Designing a nanobody against a fibronectin type-III domain of human neurofascin

The binder covers a surface made mostly of beta strands: one near the domain's N-terminus, one near its C-terminus and a short stretch alongside, bordered by loops. The binder is a nanobody, and both chains are numbered sequentially as shown, without an antibody numbering scheme.

Target: APTEVKVRVMNSTAISLQWNRVYSDTVQGQLREYRAYYWRESSLLKNLWVSQKRQQASFPGDRLRGVVSRLFPYSNYKLEMVVVNGRGDGPRSETKEFTTPEG

Starting nanobody: QVQLQESGGGLVQSGGSLRLSCAASRNDVKFILMGWYRQAPGNQRELVASIYSKGATGYVDSVKGRFTISRDIAENTVYLQMNSLNPEDTAVYYCKGFAEISGNQNAYWGKGTQVTVSS

All structures and binding effects here are computed, and none is measured. Both chains have a K96 and an F98, so target residues are always labeled as such; other positions belong to the binder. Each step modifies the best design so far and is compared with it.

1. The first step is Y52->S/A56->I/G103->I. In CDR2, Y52 rests against target L44 and Y74 and hydrogen-bonds to target T99 and the T100 backbone, while A56 touches target Y74. G103, in CDR3, grazes target V7 and R8. This variant is probably far looser than the start. No reliable complex emerges. Serine is likely too short to do the tyrosine's work, but any of the three changes could contribute.

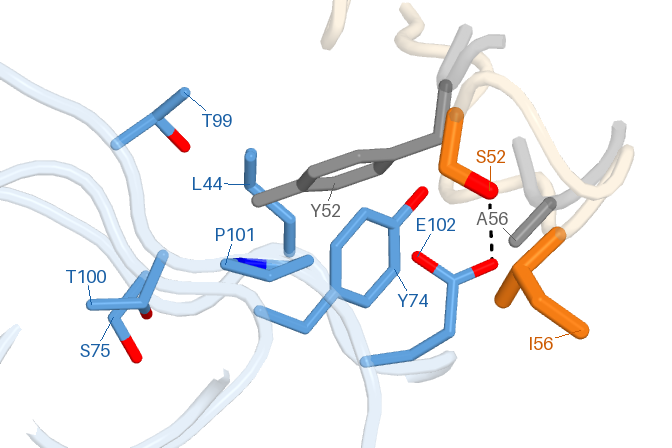
Y52->S and A56->I near target L44, Y74 and T99, with old side chains gray, new ones orange and target residues blue. Throughout, dashed lines are the polar contacts of just the one model drawn; only those that persist from model to model count as bonds in the text.

2. N104->R replaces a CDR3 residue that leans on target K6. The change is predicted to be strongly affinity-reducing. The binder has no dependable placement, plausibly because a long, positive side chain is repelled by target K6, R8 and K96.

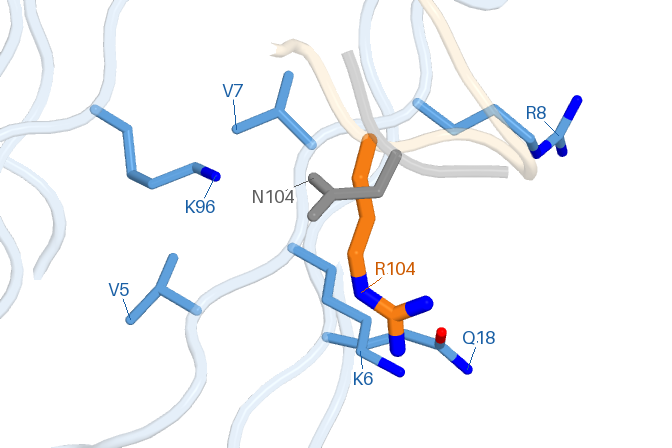
N104->R, overlaid on the earlier pose, near target K6, R8 and K96.

3. Next is A56->L/E100->Q/N104->D. A56 contacts target Y74, E100 in CDR3 only brushes target V9, and N104 lies against target K6. The computed verdict is improved binding, and this becomes the best design so far. L56 keeps the contact with target Y74. Q100 lies along target R8 and hydrogen-bonds to the target V9 backbone. D104 still touches target K6, and adds a hydrogen bond to the target V7 backbone and a salt bridge to target K96. An acid seems well matched to these lysines, though the gain belongs to the three changes together.

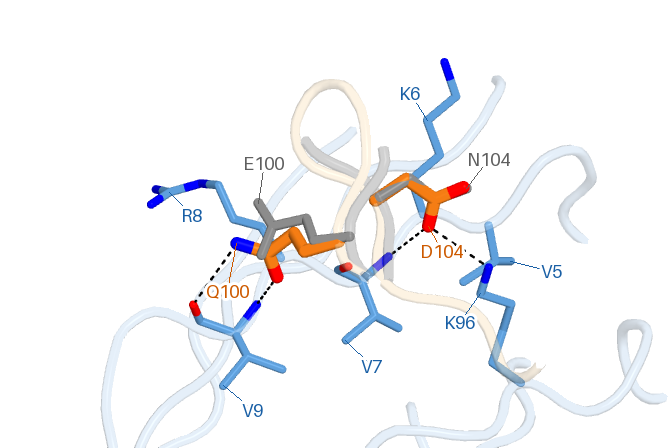
N104->D and E100->Q beside target K6, V7, R8, V9 and K96.

4. Q100->E restores the original glutamate where glutamine meets target R8 and the V9 backbone. Predicted binding strength shrinks sharply. No trustworthy complex forms, so Q100 matters in this background. Glutamine can donate a hydrogen bond to a backbone carbonyl and charged glutamate cannot, which may outweigh any attraction to target R8.

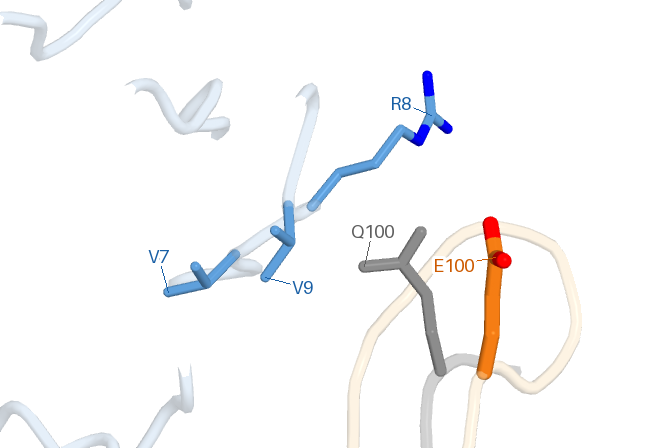
Q100->E beside target V7, R8 and V9.

5. L33->F/K96->D/N106->R alters three contacts: L33 in CDR1 sits on target T99, while in CDR3 K96 pairs with target E97 and N106 hydrogen-bonds to target K96. The modeled complex is heavily destabilized. Its geometry is uncertain, but D96 would face another acid and R106 another base, so repulsion is a reasonable suspect.

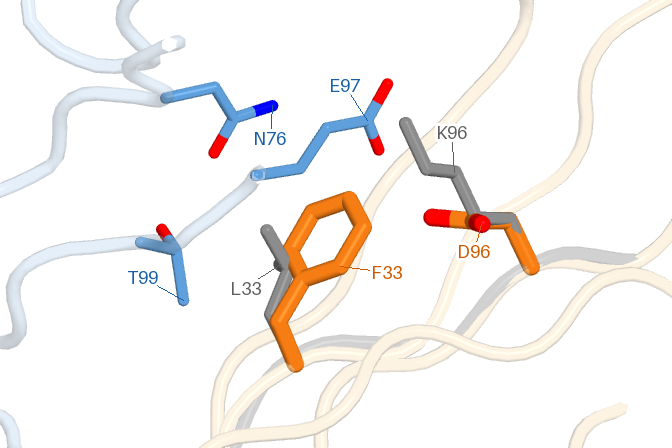
L33->F and K96->D, overlaid on the earlier pose, near target N76, E97 and T99.

6. S50->D changes a small CDR2 residue touching target L44. The variant is probably much looser than the best design so far. D50 still meets that leucine, but F98 loses target N76 and D104 loses its salt bridge to target K96. Putting a charge against a hydrophobic side chain likely costs hydration and may disturb the wider fit.

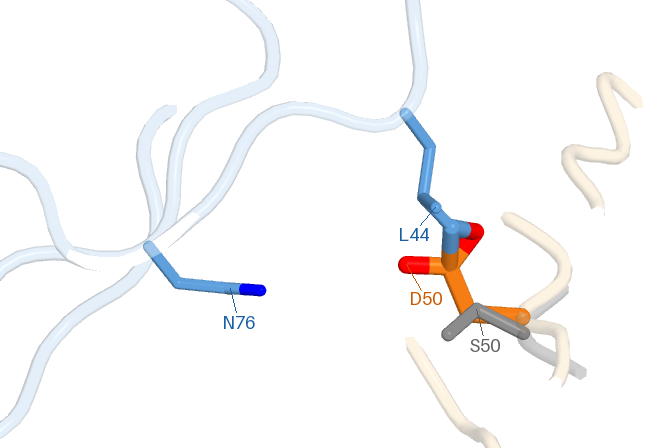
S50->D with target L44 and N76.

7. This step tries Y52->E/G103->D/D104->Y. Y52 spans target L44, Y74, T99 and T100, G103 skims target V7 and R8, and D104 engages target K6, V7 and K96. The combination is predicted to reduce affinity greatly. The binder shifts, leaving E52 with just a hydrogen bond to target Y74 and D103 still only skimming. Y104 lies across target K6, V7 and R8 and hydrogen-bonds to target Q18, while Q100 loses its contacts. New ones, L33 with target L44 and W109 with target E97, apparently cannot replace the lost ring packing and salt bridge.

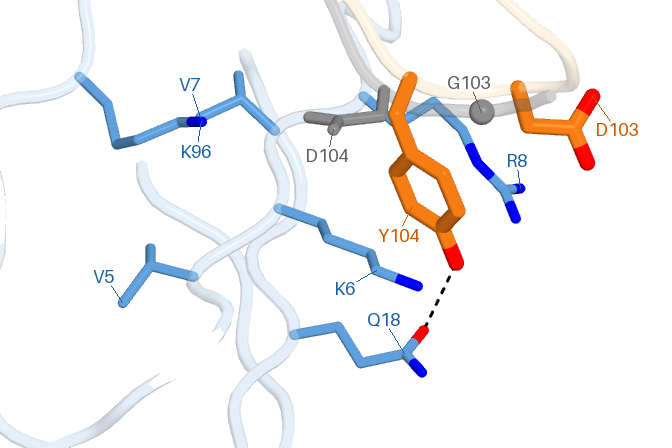
D104->Y and G103->D near target K6, V7, R8 and Q18.

8. N106->W replaces the asparagine that hydrogen-bonds to target K96. The computed verdict is greatly reduced binding. W106 finds no lasting contact with the target, suggesting that a compact polar group serves this spot better than a bulky ring.

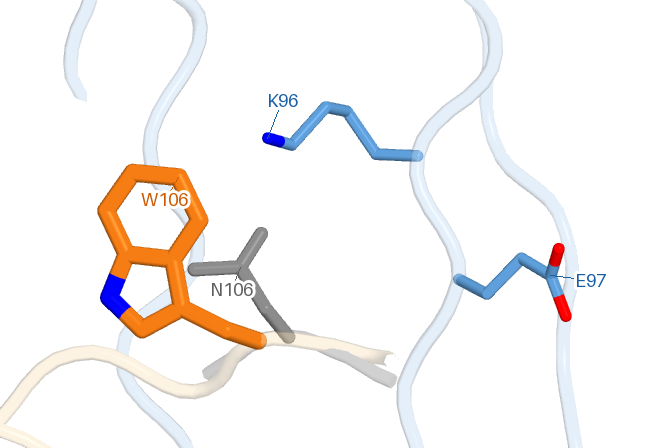
N106->W near target K96 and E97.

9. In Y52->M/L56->Y/D104->V, the outgoing Y52 and L56 share target Y74, Y52 also reaches target L44, T99 and T100, and D104 bridges to target K96. Predicted binding strength shrinks. M52 retains only target Y74, Y56 just grazes target Y74 and E102, and V104 touches target K6 and R8. L33 gains target L44, but I32 in CDR1 leaves target T99 and Q100 loses its hold. The new side chains at 52 and 104 preserve some packing but lack the former polar bonds, which may explain the decline.

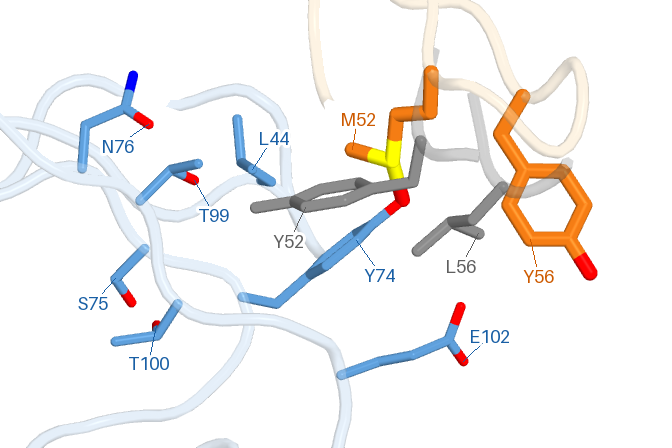
Y52->M and L56->Y near target L44, Y74, T99 and E102.

10. G103->A adds one methyl group to a residue that hardly meets target V7 and R8. The modeled complex is severely destabilized. No credible arrangement is found, and such faint contacts do not explain why. The loop may need a backbone conformation that only glycine adopts easily, or there may be no room for a side chain.

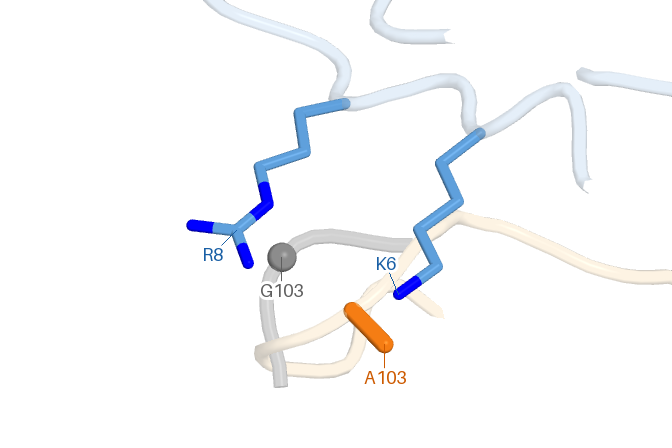
G103->A near target K6 and R8.

11. F98->T/D104->L/N106->W lies entirely within CDR3. F98 nestles against target N76, E97, F98 and T99, while D104 and N106 both bond to target K96. This variant is probably far looser. The binder moves: T98 only brushes target T99, L104 touches target R8, and W106 has no stable partner. S102 and G103 gain backbone hydrogen bonds to target R8 and V9, and Q105 settles against target T99, but Q100 loses its contacts and Y52 its bond to target T99. Losing the central ring likely hurts, although N106->W is damaging even alone.

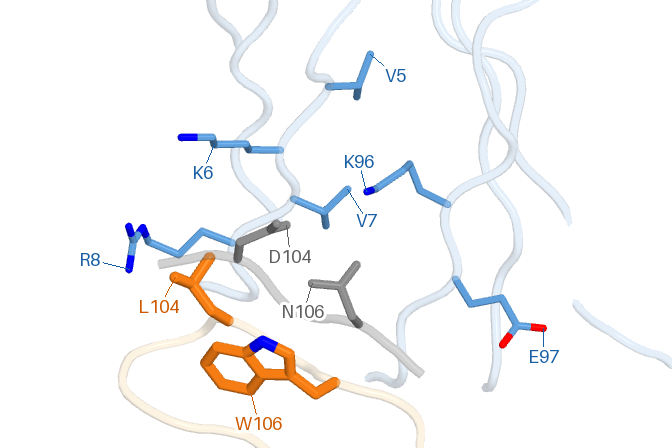
D104->L and N106->W near target K6, R8, K96 and E97.

12. L33->Q swaps the CDR1 leucine resting on target T99 for a polar residue of similar size. The change is predicted to be affinity-enhancing, and it joins the three from step 3 in the best design so far. Q33 hydrogen-bonds to target N76 and T99. Elsewhere, framework L47 gains target L48 and Y52 gains target P101. The amide probably satisfies polar groups that leucine could only cover.

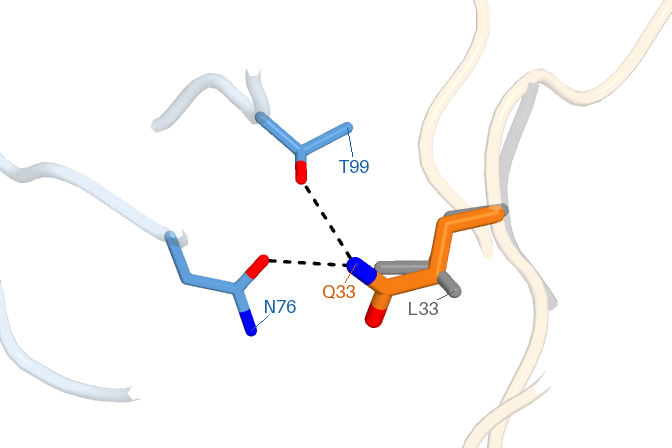
L33->Q with target N76 and T99.

13. S102->E changes a CDR3 residue with no regular target contact. The computed verdict is essentially unchanged binding, and serine stays. The glutamate finds no partner either, presumably because this position faces solvent.

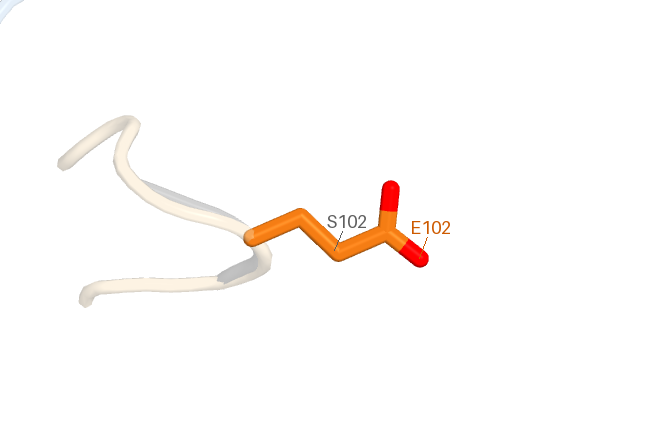
S102->E, with no target residue close enough to draw.

14. I32->Y/N106->L/A107->P involves I32 on target T99 and P101, N106 bonded to target K96, and A107 of CDR3 against target E97. Predicted binding strength shrinks drastically. The complex cannot be modeled with confidence. Tyrosine may crowd its site, leucine cannot make the asparagine's hydrogen bond, and proline restricts the backbone, but these effects are not separable.

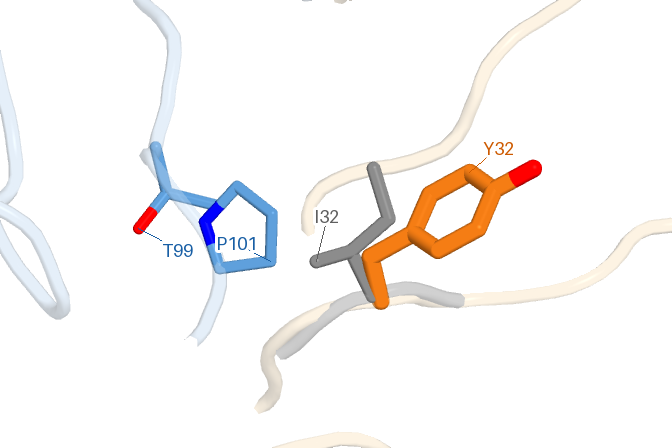
I32->Y, overlaid on the earlier pose, near target T99 and P101.

15. Q105->W replaces a CDR3 residue that pairs backbone to backbone with target V7, sits against target V9 and F98, and hydrogen-bonds to the target T99 backbone. The modeled complex is strongly destabilized. The binder docks differently, with W105 against target F59, P60 and R63. Tryptophan probably cannot fit where the slender glutamine links the two strands.

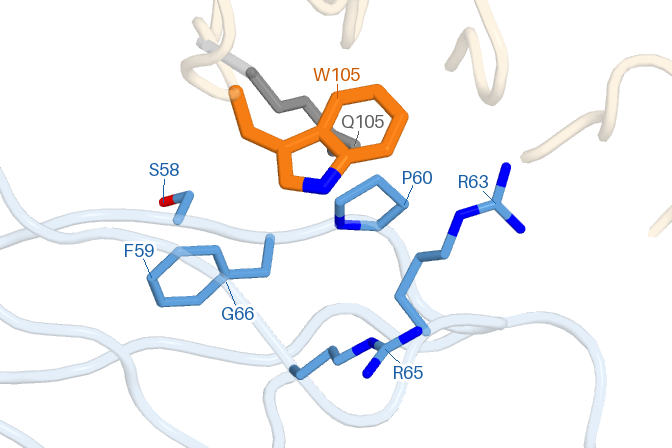
Q105->W near target F59, P60 and R63, with the old binder overlaid on the new pose.

16. Next comes L56->Q/F98->L/G103->D. L56 now contacts target L44 and Y74, F98 covers target N76 and E97 through T99, and G103 skims target V7 and R8. The variant is probably much looser than the best design so far. It has no convincing placement. Two hydrophobic contacts may be weakened, but step 10 suggests that losing the glycine could be enough.

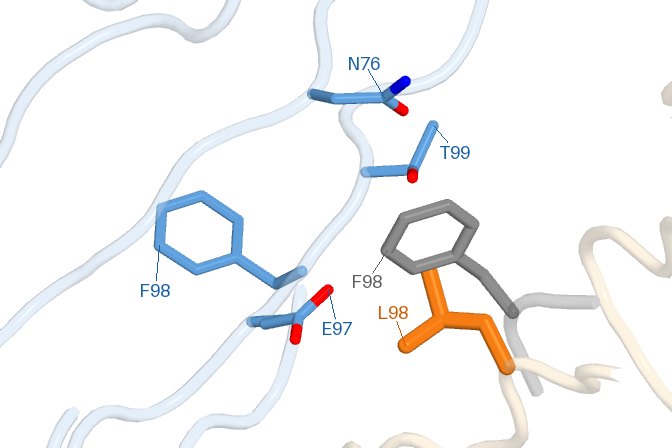
F98->L against target N76, E97, F98 and T99.

17. Y52->S/F98->L/D104->Y changes three well-connected residues. Y52 touches target L44, Y74 and P101 and hydrogen-bonds to target S75, T99 and T100; F98 covers target N76 and E97 through T99; D104 engages target K6, V7 and K96. The set is predicted to be strongly affinity-reducing. No reliable complex results, plausibly because two rings and a salt bridge go at once.

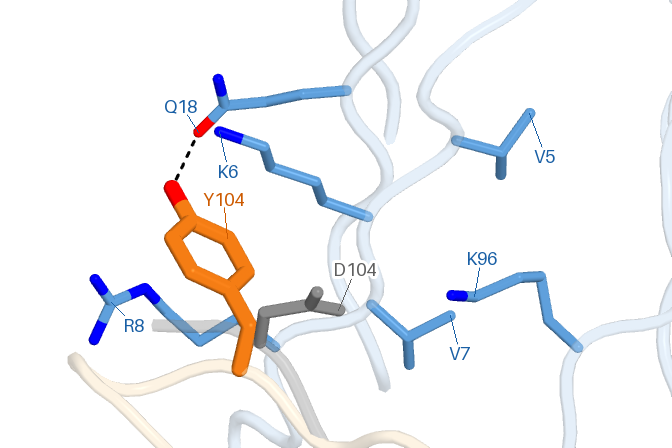
D104->Y near target K6, V7, R8 and K96.

18. G103->D puts an acid at the glycine that grazes target V7 and R8. The computed verdict is greatly reduced binding. The binder's position is unresolved despite the positive charges nearby. Since alanine fares similarly, the likelier cause is loss of glycine rather than the added charge.

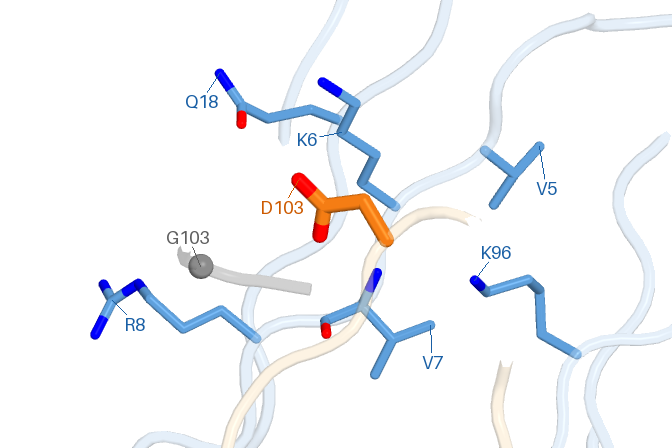
G103->D, overlaid on the earlier pose, near target K6, R8 and K96.

19. K30->R/L56->I/G103->D combines CDR1's K30, which has no consistent target contact, with L56 on target L44 and Y74 and G103 beside target V7 and R8. Predicted binding strength shrinks steeply. Again there is no dependable complex. G103->D does this alone, so little can be learned about the two conservative changes.

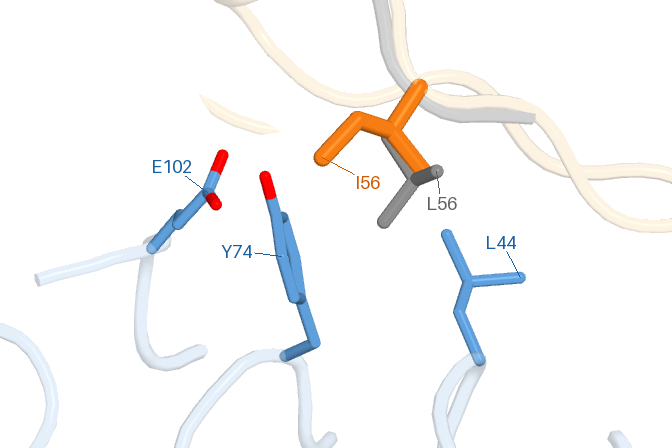
L56->I, overlaid on the earlier pose, near target L44, Y74 and E102.

The best design overall comes from step 12 and carries L33->Q/A56->L/E100->Q/N104->D. It is predicted to bind far better than the start, with moderate confidence in the modeled interface.

Final nanobody: QVQLQESGGGLVQSGGSLRLSCAASRNDVKFIQMGWYRQAPGNQRELVASIYSKGLTGYVDSVKGRFTISRDIAENTVYLQMNSLNPEDTAVYYCKGFAQISGDQNAYWGKGTQVTVSS

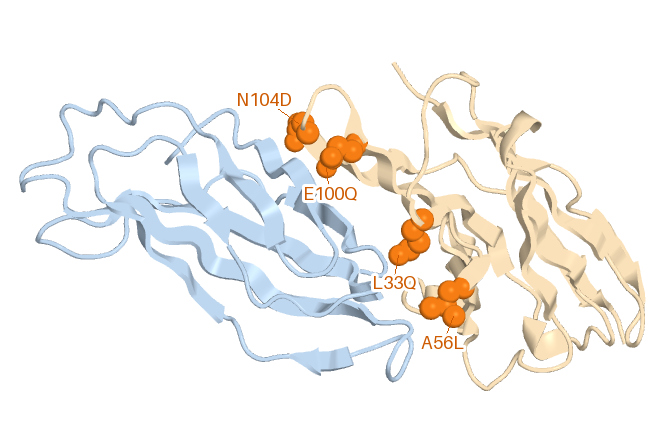
The whole final complex, with the target pale blue, the binder pale orange and side chains differing from the start as orange spheres.

Along the target's N-terminal strand, the predictions favor a polar CDR3: glutamine at 100 for the target V9 backbone, an acid at 104 between target K6 and K96, and glutamine at 105 linking target V7 and T99. Glycine at 103 appears necessary despite its slight contact. On the C-terminal strand, they favor asparagine at 106 for target K96 and an amide at 33 for target N76 and T99.

The best model also has K96 and A107 against target E97, F98 across that strand, I32 on target T99 and P101, and Y52 and L56 over target L44 and Y74, with Y52 adding hydrogen bonds. These positions are only varied in combinations, so their individual worth is less certain.

The predictions argue against any replacement tried at 103, a positive charge at 104, acids at 50 or 100, and tryptophan at 105 or 106. Overall, they favor modestly sized side chains that match the target's charges and hydrogen-bonding groups, arranged around the two existing aromatic contacts.